Editing a minibinder against a DUF190 domain protein

The target was a DUF190 domain-containing protein from a Vulcanimicrobiota bacterium. Its site combined an exposed β-strand with the neighbouring sheet face and a helix end.

Target sequence: MTTHAQLMRVYLDEGDRFGDRPAYVALVERLRDAGVEGASVFKGIEGFGARRTVHAARVFDLSTDLPVVIEVIESREKIDAILPIVREVVAEGLVTLEELELLRLGSGARE

The 74-residue starting binder: DKRKVVVDANGELFEFDDEEIKDNTFSVKLEAGDYDITVYIRVDGKEKAFSFEQPIDENSAKTIEFILFSRIER

The predicted pose of the binder on its target:
């Protein structure tokens, strides 16, 4: 039996604010309060050799406009329920949704 | 506030005018592959871009739904 889930990614800038707090921090806290059991925060980093040549990034980066990605995997119902929270916290950003198929490996298990 | 969005997926461009973005939402259908995607959003002469990797590891196309959070009023 295949179970469907939604992968939600929220893209915003590290410098985005919600009140006097970083928006990404406020979002994670609000999602936790709404019952999301796990959210991953990724900051914009380069993962290969280009990371060692940071001189180009520092020379041209006169602002703190670095990307932050928050990933959430939940049921479609849960994602629909938390989207209003994202809208309240994220004034400007991008959200992507895609369907995931979850495979149950221990047949007979139920949650 | 007229919006224009361009999604660049490994050099293939998908363009969306303001009339094609309903409820701040649009979708792109991608074949299997490993994509470097850049989403360019232009509103009133201002431009913002988001770049990320998107693997599509299926036998057929997968639809990615995009939701823009660019409205001033919420």
């Amino acid at each position: 039996m295949t179970t469907h889930a939604q992968l939600m990614r929220v893209y915003l800038d590290e410098g985005d604010r919600f009140g006097d707090r970083p928006a990404y921090v406020a979002l994670v806290e609000r999602l936790r309060d709404a019952g999301v059991e796990g959210a991953s925060v990724f900051k914009g980093i380069e993962g290969f050799g280009a990371r060692r040549t940071v001189h180009a990034a520092r020379v041209f980066d006169l602002s703190t406009d670095l990307p932050v990605v928050i990933e959430v995997i939940e049921s479609r119902e849960k994602i629909d329920a938390i989207l209003p929270i994202v809208r309240e916290v994220v004034a400007e950003g991008l959200v992507t949704l895609e369907e995931l198929e979850l495979l149950r490996l221990g047949s007979g298990a139920r949650e | 506030d007229k919006r224009k969005v361009v999604v660049d997926a490994n050099g293939e461009l998908f363009e969306f005018d303001d009339e094609e973005i309903k409820d701040n939402t649009f979708s792109v259908k991608l074949e299997a592959g490993d994509y470097d995607i850049t989403v360019y959003i232009r509103v009133d002469g201002k431009e913002k871009a988001f770049s990320f990797e998107q693997p599509i590891d299926e036998n057929s196309a997968k639809t990615i739904e995009f939701i823009l959070f660019s409205r001033i009023e919420r």

All structures and binding changes here were computed, and none was measured.

The binder's sixth strand initially paired with the target's, through backbone hydrogen bonds from binder residues 65, 67 and 69 to target Leu97, Val95 and Gly93. Binder Phe50, Phe52 and Phe66 covered the sheet around target Tyr11 and Leu94, while binder Lys48 formed a salt bridge with target Asp13. Each design below was made from the best so far, called the reference. Residues belong to the binder unless identified as the target's.

1. The first design combined Phe50Tyr, Lys62Ile, Phe69Pro and Arg71His. Phe50 had touched target Tyr11, Gly93 and Leu94, Lys62 had paired with target Glu98, Phe69 had lain against the helix end, and Arg71 had grazed target Ala91. Modelled with the target, the variant seemed no different as a binder, so the reference stayed. Tyr50 kept the ring's contacts, but Ile62 lost the salt bridge. Pro69, lacking an amide hydrogen, gave up the bond to target Gly93 yet retained nonpolar contacts. Neither bond appeared indispensable.

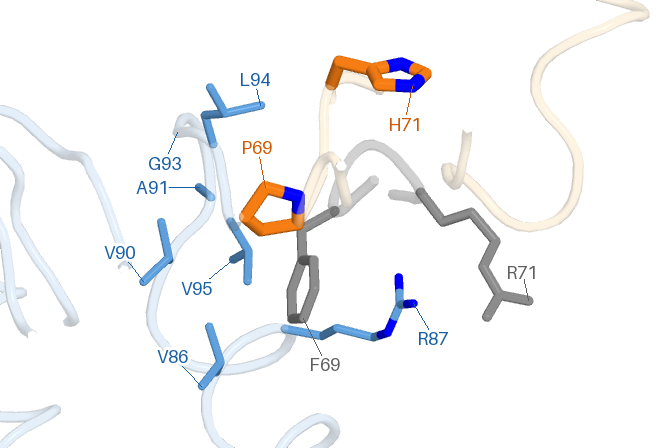
Phe69Pro and Arg71His near target Val90, Ala91 and Gly93, with old side chains gray, new ones orange and target residues blue. The close-ups each come from a single predicted structure, whose polar contacts are dashed; a bond that most other predictions lack is treated as absent in the text.

2. Next came Gln54Arg, Ile64Val, Phe66Tyr and Ile67Val. Gln54 had hydrogen-bonded to target Arg9 and Glu98, and the other three had lined the target strand, with Ile67 also reaching target Leu83. This sequence was predicted to bind far more loosely and was dropped. It could not be placed reliably on the target. Shorter side chains, an added hydroxyl or a positive charge near target Arg9 could each have contributed.

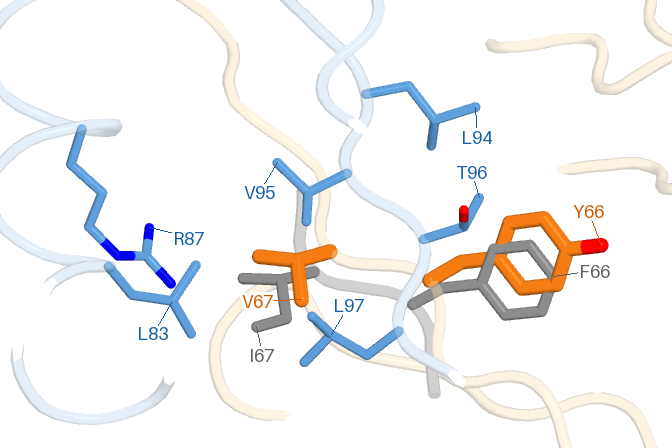
Ile67Val and Phe66Tyr with target Leu83 and Leu94 through Leu97.

3. This design carried Lys62Arg, Ile64Leu, Glu65Trp and Arg74Gln. Lys62 and Ile64 had both met target Glu98, Glu65 had rested on target Leu97, and Arg74 had been free. The computed effect on binding was unfavorable. The binder shifted, and residues 62 and 64 both lost target Glu98, while Trp65 gained no new partner. The Lys48 salt bridge and Phe50's contact with target Tyr11 also went, suggesting that the cost spread across the sheet.

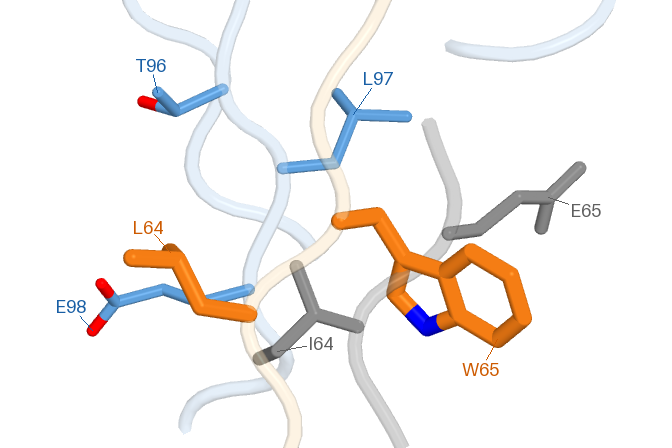
Glu65Trp and Ile64Leu beside target Thr96, Leu97 and Glu98.

4. Gln54Asn shortened the amide that had reached target Arg9 and Glu98, and Phe66Lys replaced the ring over target Leu94 and Thr96. We would expect this variant to bind far more weakly than the reference. No dependable binding arrangement emerged. Burying a charge against leucine is costly, although the shorter reach of Asn54 may also have mattered.

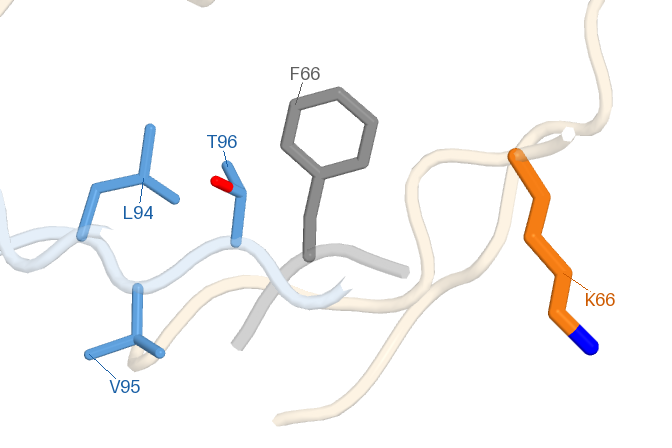
Phe66Lys, laid onto the earlier design's pose, with target Leu94, Val95 and Thr96.

5. Lys62Val, Glu65Trp, Phe66Ile and Phe69Ile altered the lysine paired with target Glu98, the glutamate on target Leu97, and the rings over target Leu94 and the helix end. Predicted engagement of the target waned. Val62 only brushed target Glu98, Ile66 lost target Thr96, and Ile69 lost target Arg87. As in design 3, which shared Trp65, Lys48 left target Asp13 and Phe50 left target Tyr11. The tryptophan was therefore a suspect, though it was never tested alone.

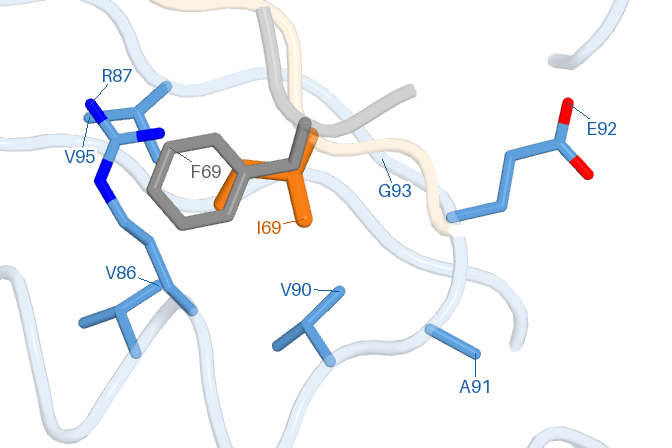
Phe69Ile among target Val86, Arg87, Val90, Gly93 and Val95.

6. Phe69Asn and Arg71Glu replaced the ring that had touched target Val86, Arg87, Val90, Gly93 and Val95, and the arginine near target Ala91. Under these edits, the modelled interface became weaker. Asn69 hydrogen-bonded to the backbone of target Val90 and touched target Ala91, but abandoned the ring's packing and the strand bond. Lys48 also lost its salt bridge. A small polar group probably covered this valine-rich patch poorly.

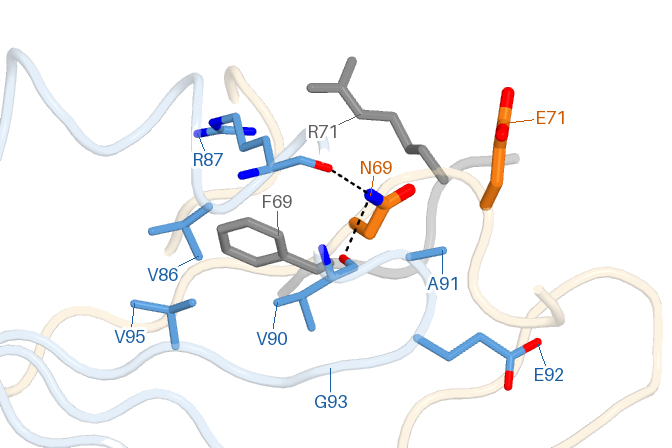
Phe69Asn and Arg71Glu near target Val86, Val90, Ala91 and Glu92.

7. Ala49Val, in the fifth strand, and Ile72Asn, in the tail, changed residues with no lasting hold on the target. In the modelled complex the variant seemed a stronger binder, and it became the reference. Neither new residue made a stable contact, and Phe69 even lost target Val90, so the contacts did not explain the gain. Valine's preference for strands might have steadied the binder.

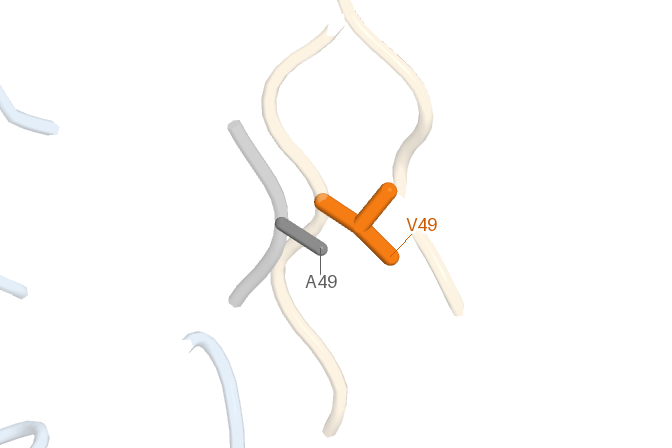
Ala49Val, with no target residue close enough to be drawn.

8. Glu53Tyr and Phe69His changed a glutamate that had skimmed target Arg51 and the ring against target Val86, Arg87 and Val95. The resulting sequence was predicted to bind much more loosely. Tyr53 found no partner. His69 kept the strand bond and added hydrogen bonds to the backbone of target Arg87 and Val90, but lost target Val86 and Val95. As with asparagine, polar bonds seemed a poor exchange for hydrophobic packing here.

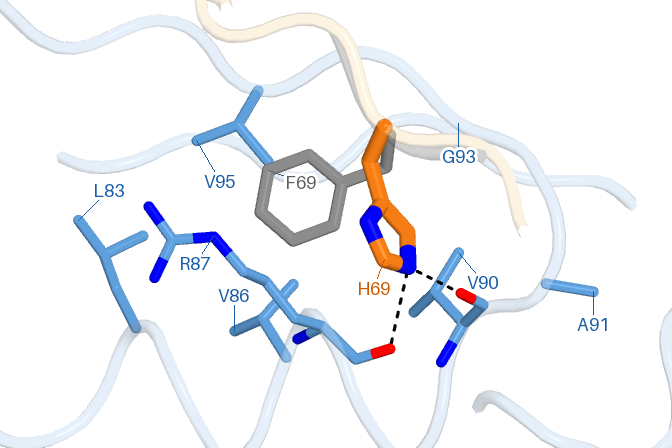
Phe69His with target Val86, Arg87, Val90 and Val95.

9. Glu58Val removed an acid close to target Glu101, and Lys62Glu reversed the charge paired with target Glu98. The predicted effect on binding was strongly unfavorable. Glu62 sat next to target Glu99, and Val58 only grazed target Glu98. The binder moved, separating Gln54 from target Glu98 and Phe50 from target Leu94. Since the design with Ile62 had held its ground, repulsion from this acidic stretch seemed a likelier cause than the missing salt bridge.

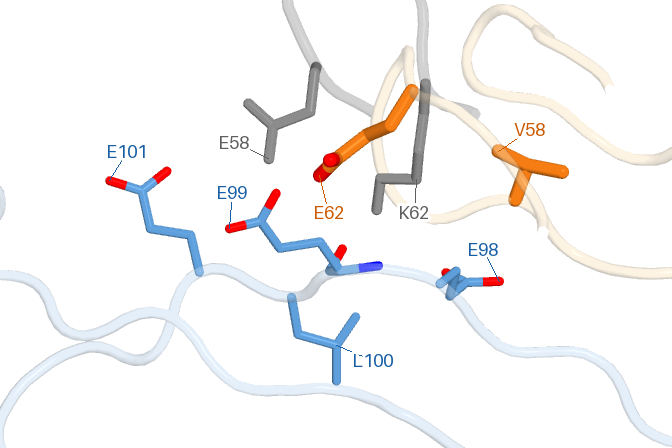
Lys62Glu and Glu58Val beside target Glu98, Glu99 and Glu101.

10. Here Ser51Gly, Phe52Thr, Lys62Glu and Leu68His came together. Phe52 had rested on target Tyr11 and Lys62 on target Glu98, while Ser51 and Leu68 had made only glancing contacts. We would expect weaker binding than the reference's. Thr52 still reached target Tyr11 and His68 hydrogen-bonded to target Glu92, but Glu62 disengaged and Phe50 lost target Tyr11. The reversed charge, the smaller side chain at 52 and a flexible glycine within a strand were all plausible liabilities.

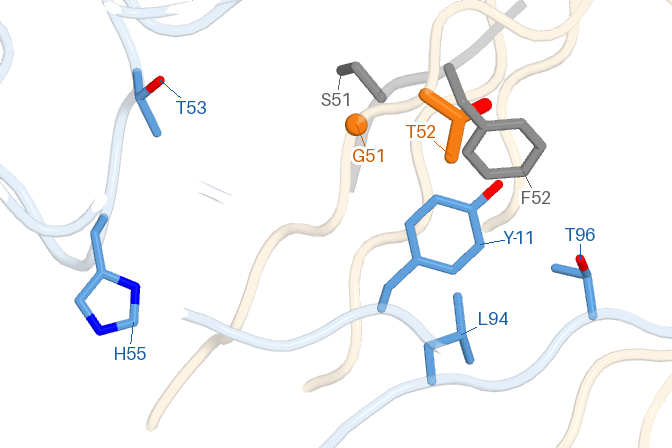
Phe52Thr and Ser51Gly with target Tyr11, Thr53, Leu94 and Thr96.

11. Asn24Asp and Phe69Leu both lay by target Arg87, which the asparagine had brushed and the ring had pressed against. Computed engagement of the target intensified, and both edits were carried forward. Asp24 formed a salt bridge with that arginine. Leu69 preserved the ring's contacts and strand bond and recovered target Val90, while Ile64 picked up target Glu98. Charge pairing beside a well-fitting aliphatic group probably suited the helix end, though the two contributions could not be separated.

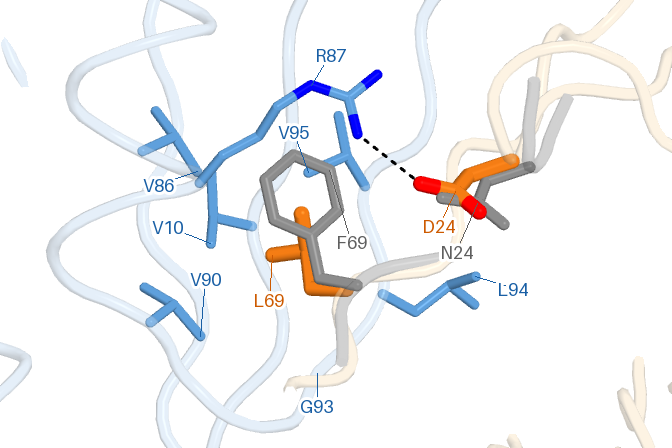
Phe69Leu and Asn24Asp with target Val86, Arg87, Val90 and Val95.

12. Lys4His and Ser51Ala changed strand residues that had no persistent target partner. Under these edits, the predicted interface became neither stronger nor weaker, and the reference stood. Neither replacement engaged the target, consistent with both positions lying outside the working interface.

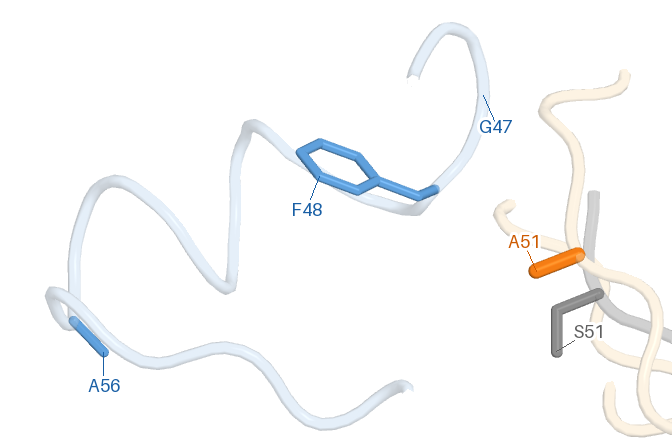
Ser51Ala with target Gly47, Phe48 and Ala56.

13. Leu68Gln and Ser70Lys altered residues that had lightly touched the target, the first at Arg87, Gly93 and Leu94 and the second at Ala91 and Glu92. The modelled variant seemed an equivalent binder and was not kept. Both contacts stayed marginal, and Lys70 formed no salt bridge with target Glu92. Merely putting an opposite charge nearby was apparently not enough.

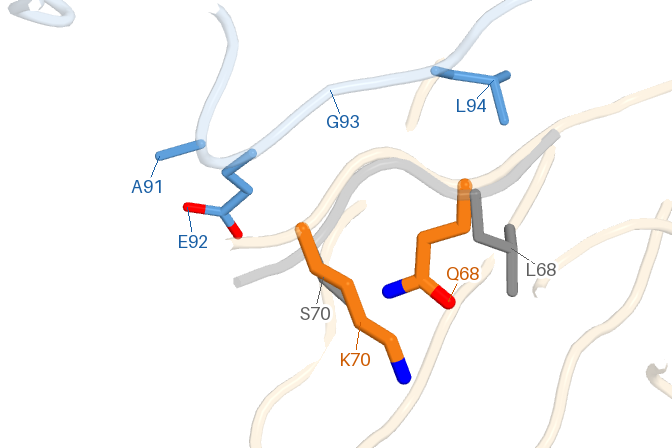
Leu68Gln and Ser70Lys alongside target Ala91, Glu92, Gly93 and Leu94.

14. This design combined Asp1Gly, Glu65Lys, Leu68Ala and Glu73Met. Glu65 had by now formed a salt bridge with target Arg76, Leu68 had skimmed the site, and the other two had been free. The sequence was predicted to bind more tightly and became the reference. Lys65 lost that bridge but still held target Leu97. The binder shifted, bringing Met73 onto target Glu92, Asn72 onto target Ala91, Phe52 onto target Leu94, and Arg71 into a hydrogen bond with the backbone of target Arg87. Leu69 lost target Val86. Shedding acids near an acidic site may have helped the tail settle.

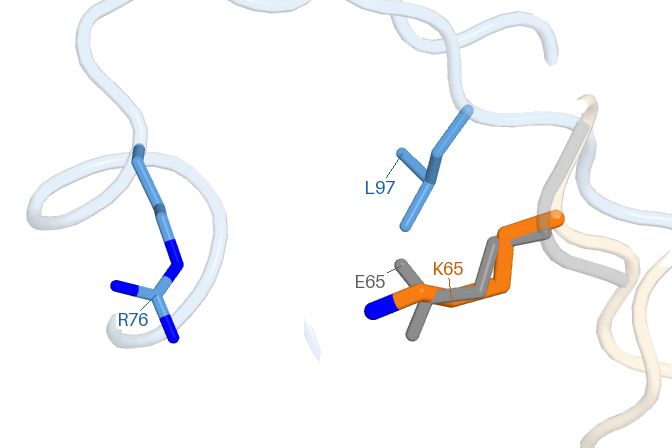
Glu65Lys with target Arg76 and Leu97.

15. Asp24Trp replaced the partner of target Arg87, and Asn72Ser shortened a residue lying against target Ala91 and Glu92. The modelled effect on binding was strongly unfavorable. Trp24 found no hold and Ser72 only grazed target Glu92. Despite new contacts from Phe52 and Ser70, Asp23 lost target Arg87, Lys48 lost target Asp13 and Phe50 lost target Tyr11. Both the loop's charge pair and the tail's packing may have been supporting the wider interface.

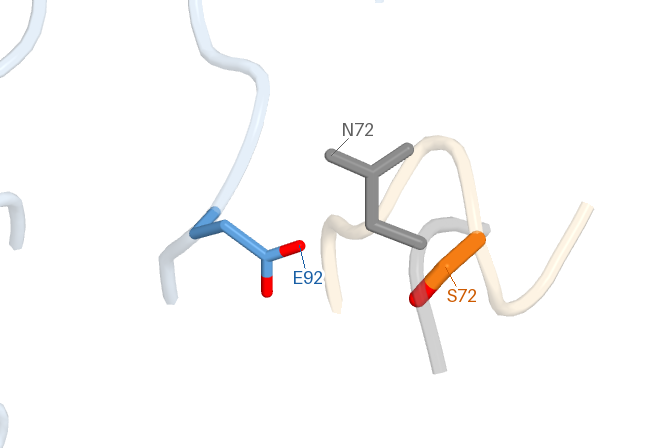
Asn72Ser near target Glu92, with the old binder laid onto the new pose.

16. Thr38Leu and Ser51Gln changed two strand positions without regular target contacts. We would expect binding on par with the reference, which was retained. Leu38 stayed clear of the target, Gln51 hydrogen-bonded to target Thr53, and Phe52 traded target Leu94 for Thr96. The peripheral hydrogen bond probably did little more than replace one to water.

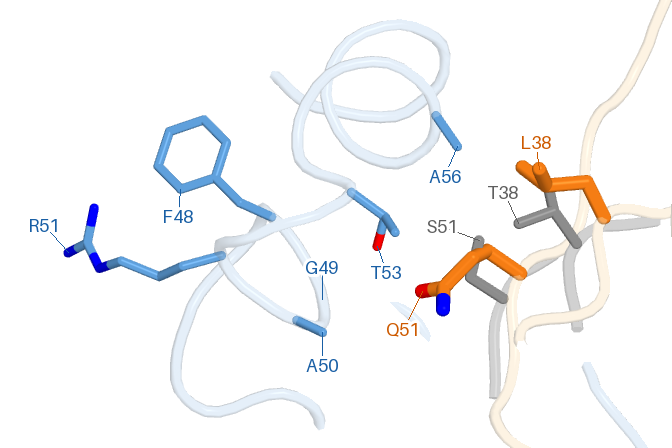
Ser51Gln and Thr38Leu with target Phe48, Arg51 and Thr53.

17. Glu53Val, Gln54Glu, Phe66Arg and Asn72His came next. Glu53 had been free, Gln54 had bonded to target Glu98, Phe66 had covered target Leu94 and Thr96, and Asn72 had touched target Ala91 and Glu92. Predicted engagement waned sharply, leaving no trustworthy model of the complex. An acid facing target Glu98 and a charge over target Leu94 both looked costly. As in designs 2 and 4, positions 54 and 66 changed together, so neither could be blamed alone.

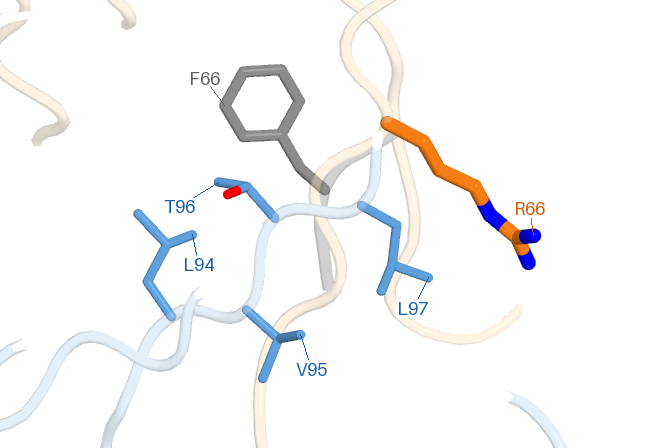
Phe66Arg with target Leu94, Val95, Thr96 and Leu97.

18. Lys48Arg, Ile67Ser, Arg71Met and Met73Pro were made together. Lys48 had bridged target Asp13 and Glu92, Ile67 had touched target Leu83 and Val95, Arg71 had bonded to the backbone of target Arg87, Glu88 and Ala91, and Met73 had rested on target Glu92. Under these edits, the computed interface became far weaker. Arg48 added a salt bridge to target Asp16, but Ser67 lost target Leu83, Met71 lost the hydrogen bonds, and Pro73 disengaged. The extra charge pair apparently could not offset the lost packing and the loosened tail.

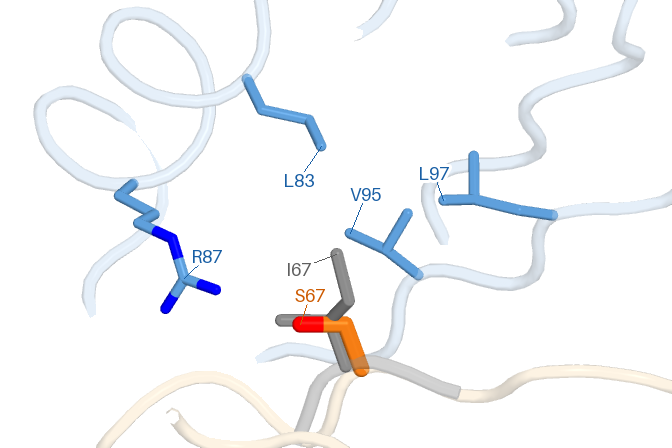
Ile67Ser with target Leu83, Arg87, Val95 and Leu97.

Design 14 was the best overall, with a confidently modelled interface and far stronger predicted binding than the start. It carried Asp1Gly, Asn24Asp, Ala49Val, Glu65Lys, Leu68Ala, Phe69Leu, Ile72Asn and Glu73Met.

Final sequence: GKRKVVVDANGELFEFDDEEIKDDTFSVKLEAGDYDITVYIRVDGKEKVFSFEQPIDENSAKTIKFIALSRNMR

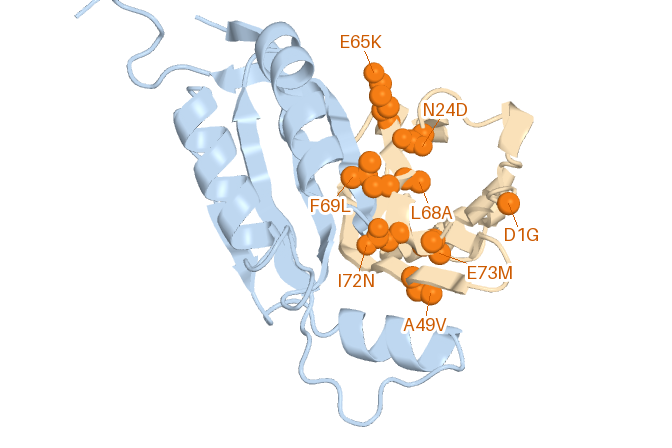
The whole final complex, with the target pale blue, the binder pale orange and side chains that differ from the start as orange spheres.

For this target, the predictions favor a binder strand paired with target Gly93, Val95 and Leu97, flanked by hydrophobic side chains. Leucine at 69 and isoleucine at 67 suited the face toward the helix, and aromatic rings at 50, 52 and 66 suited the patch around target Tyr11 and Leu94. Around this core, the favored arrangement had Asp24 on target Arg87, Lys48 on target Asp13 and Glu92, and Gln54 and Lys62 toward target Glu98. Arg71 held the backbone at the helix end, with Asn72 and Met73 against the adjoining loop. Positions 4, 38, 51, 68 and 70 appeared more permissive.

The predictions argue against polar side chains at 67 or 69, a charge at 66, an acid at 54 or 62, and tryptophan at 24 or 65. Because every edit came with others, these preferences remain inferences from combinations.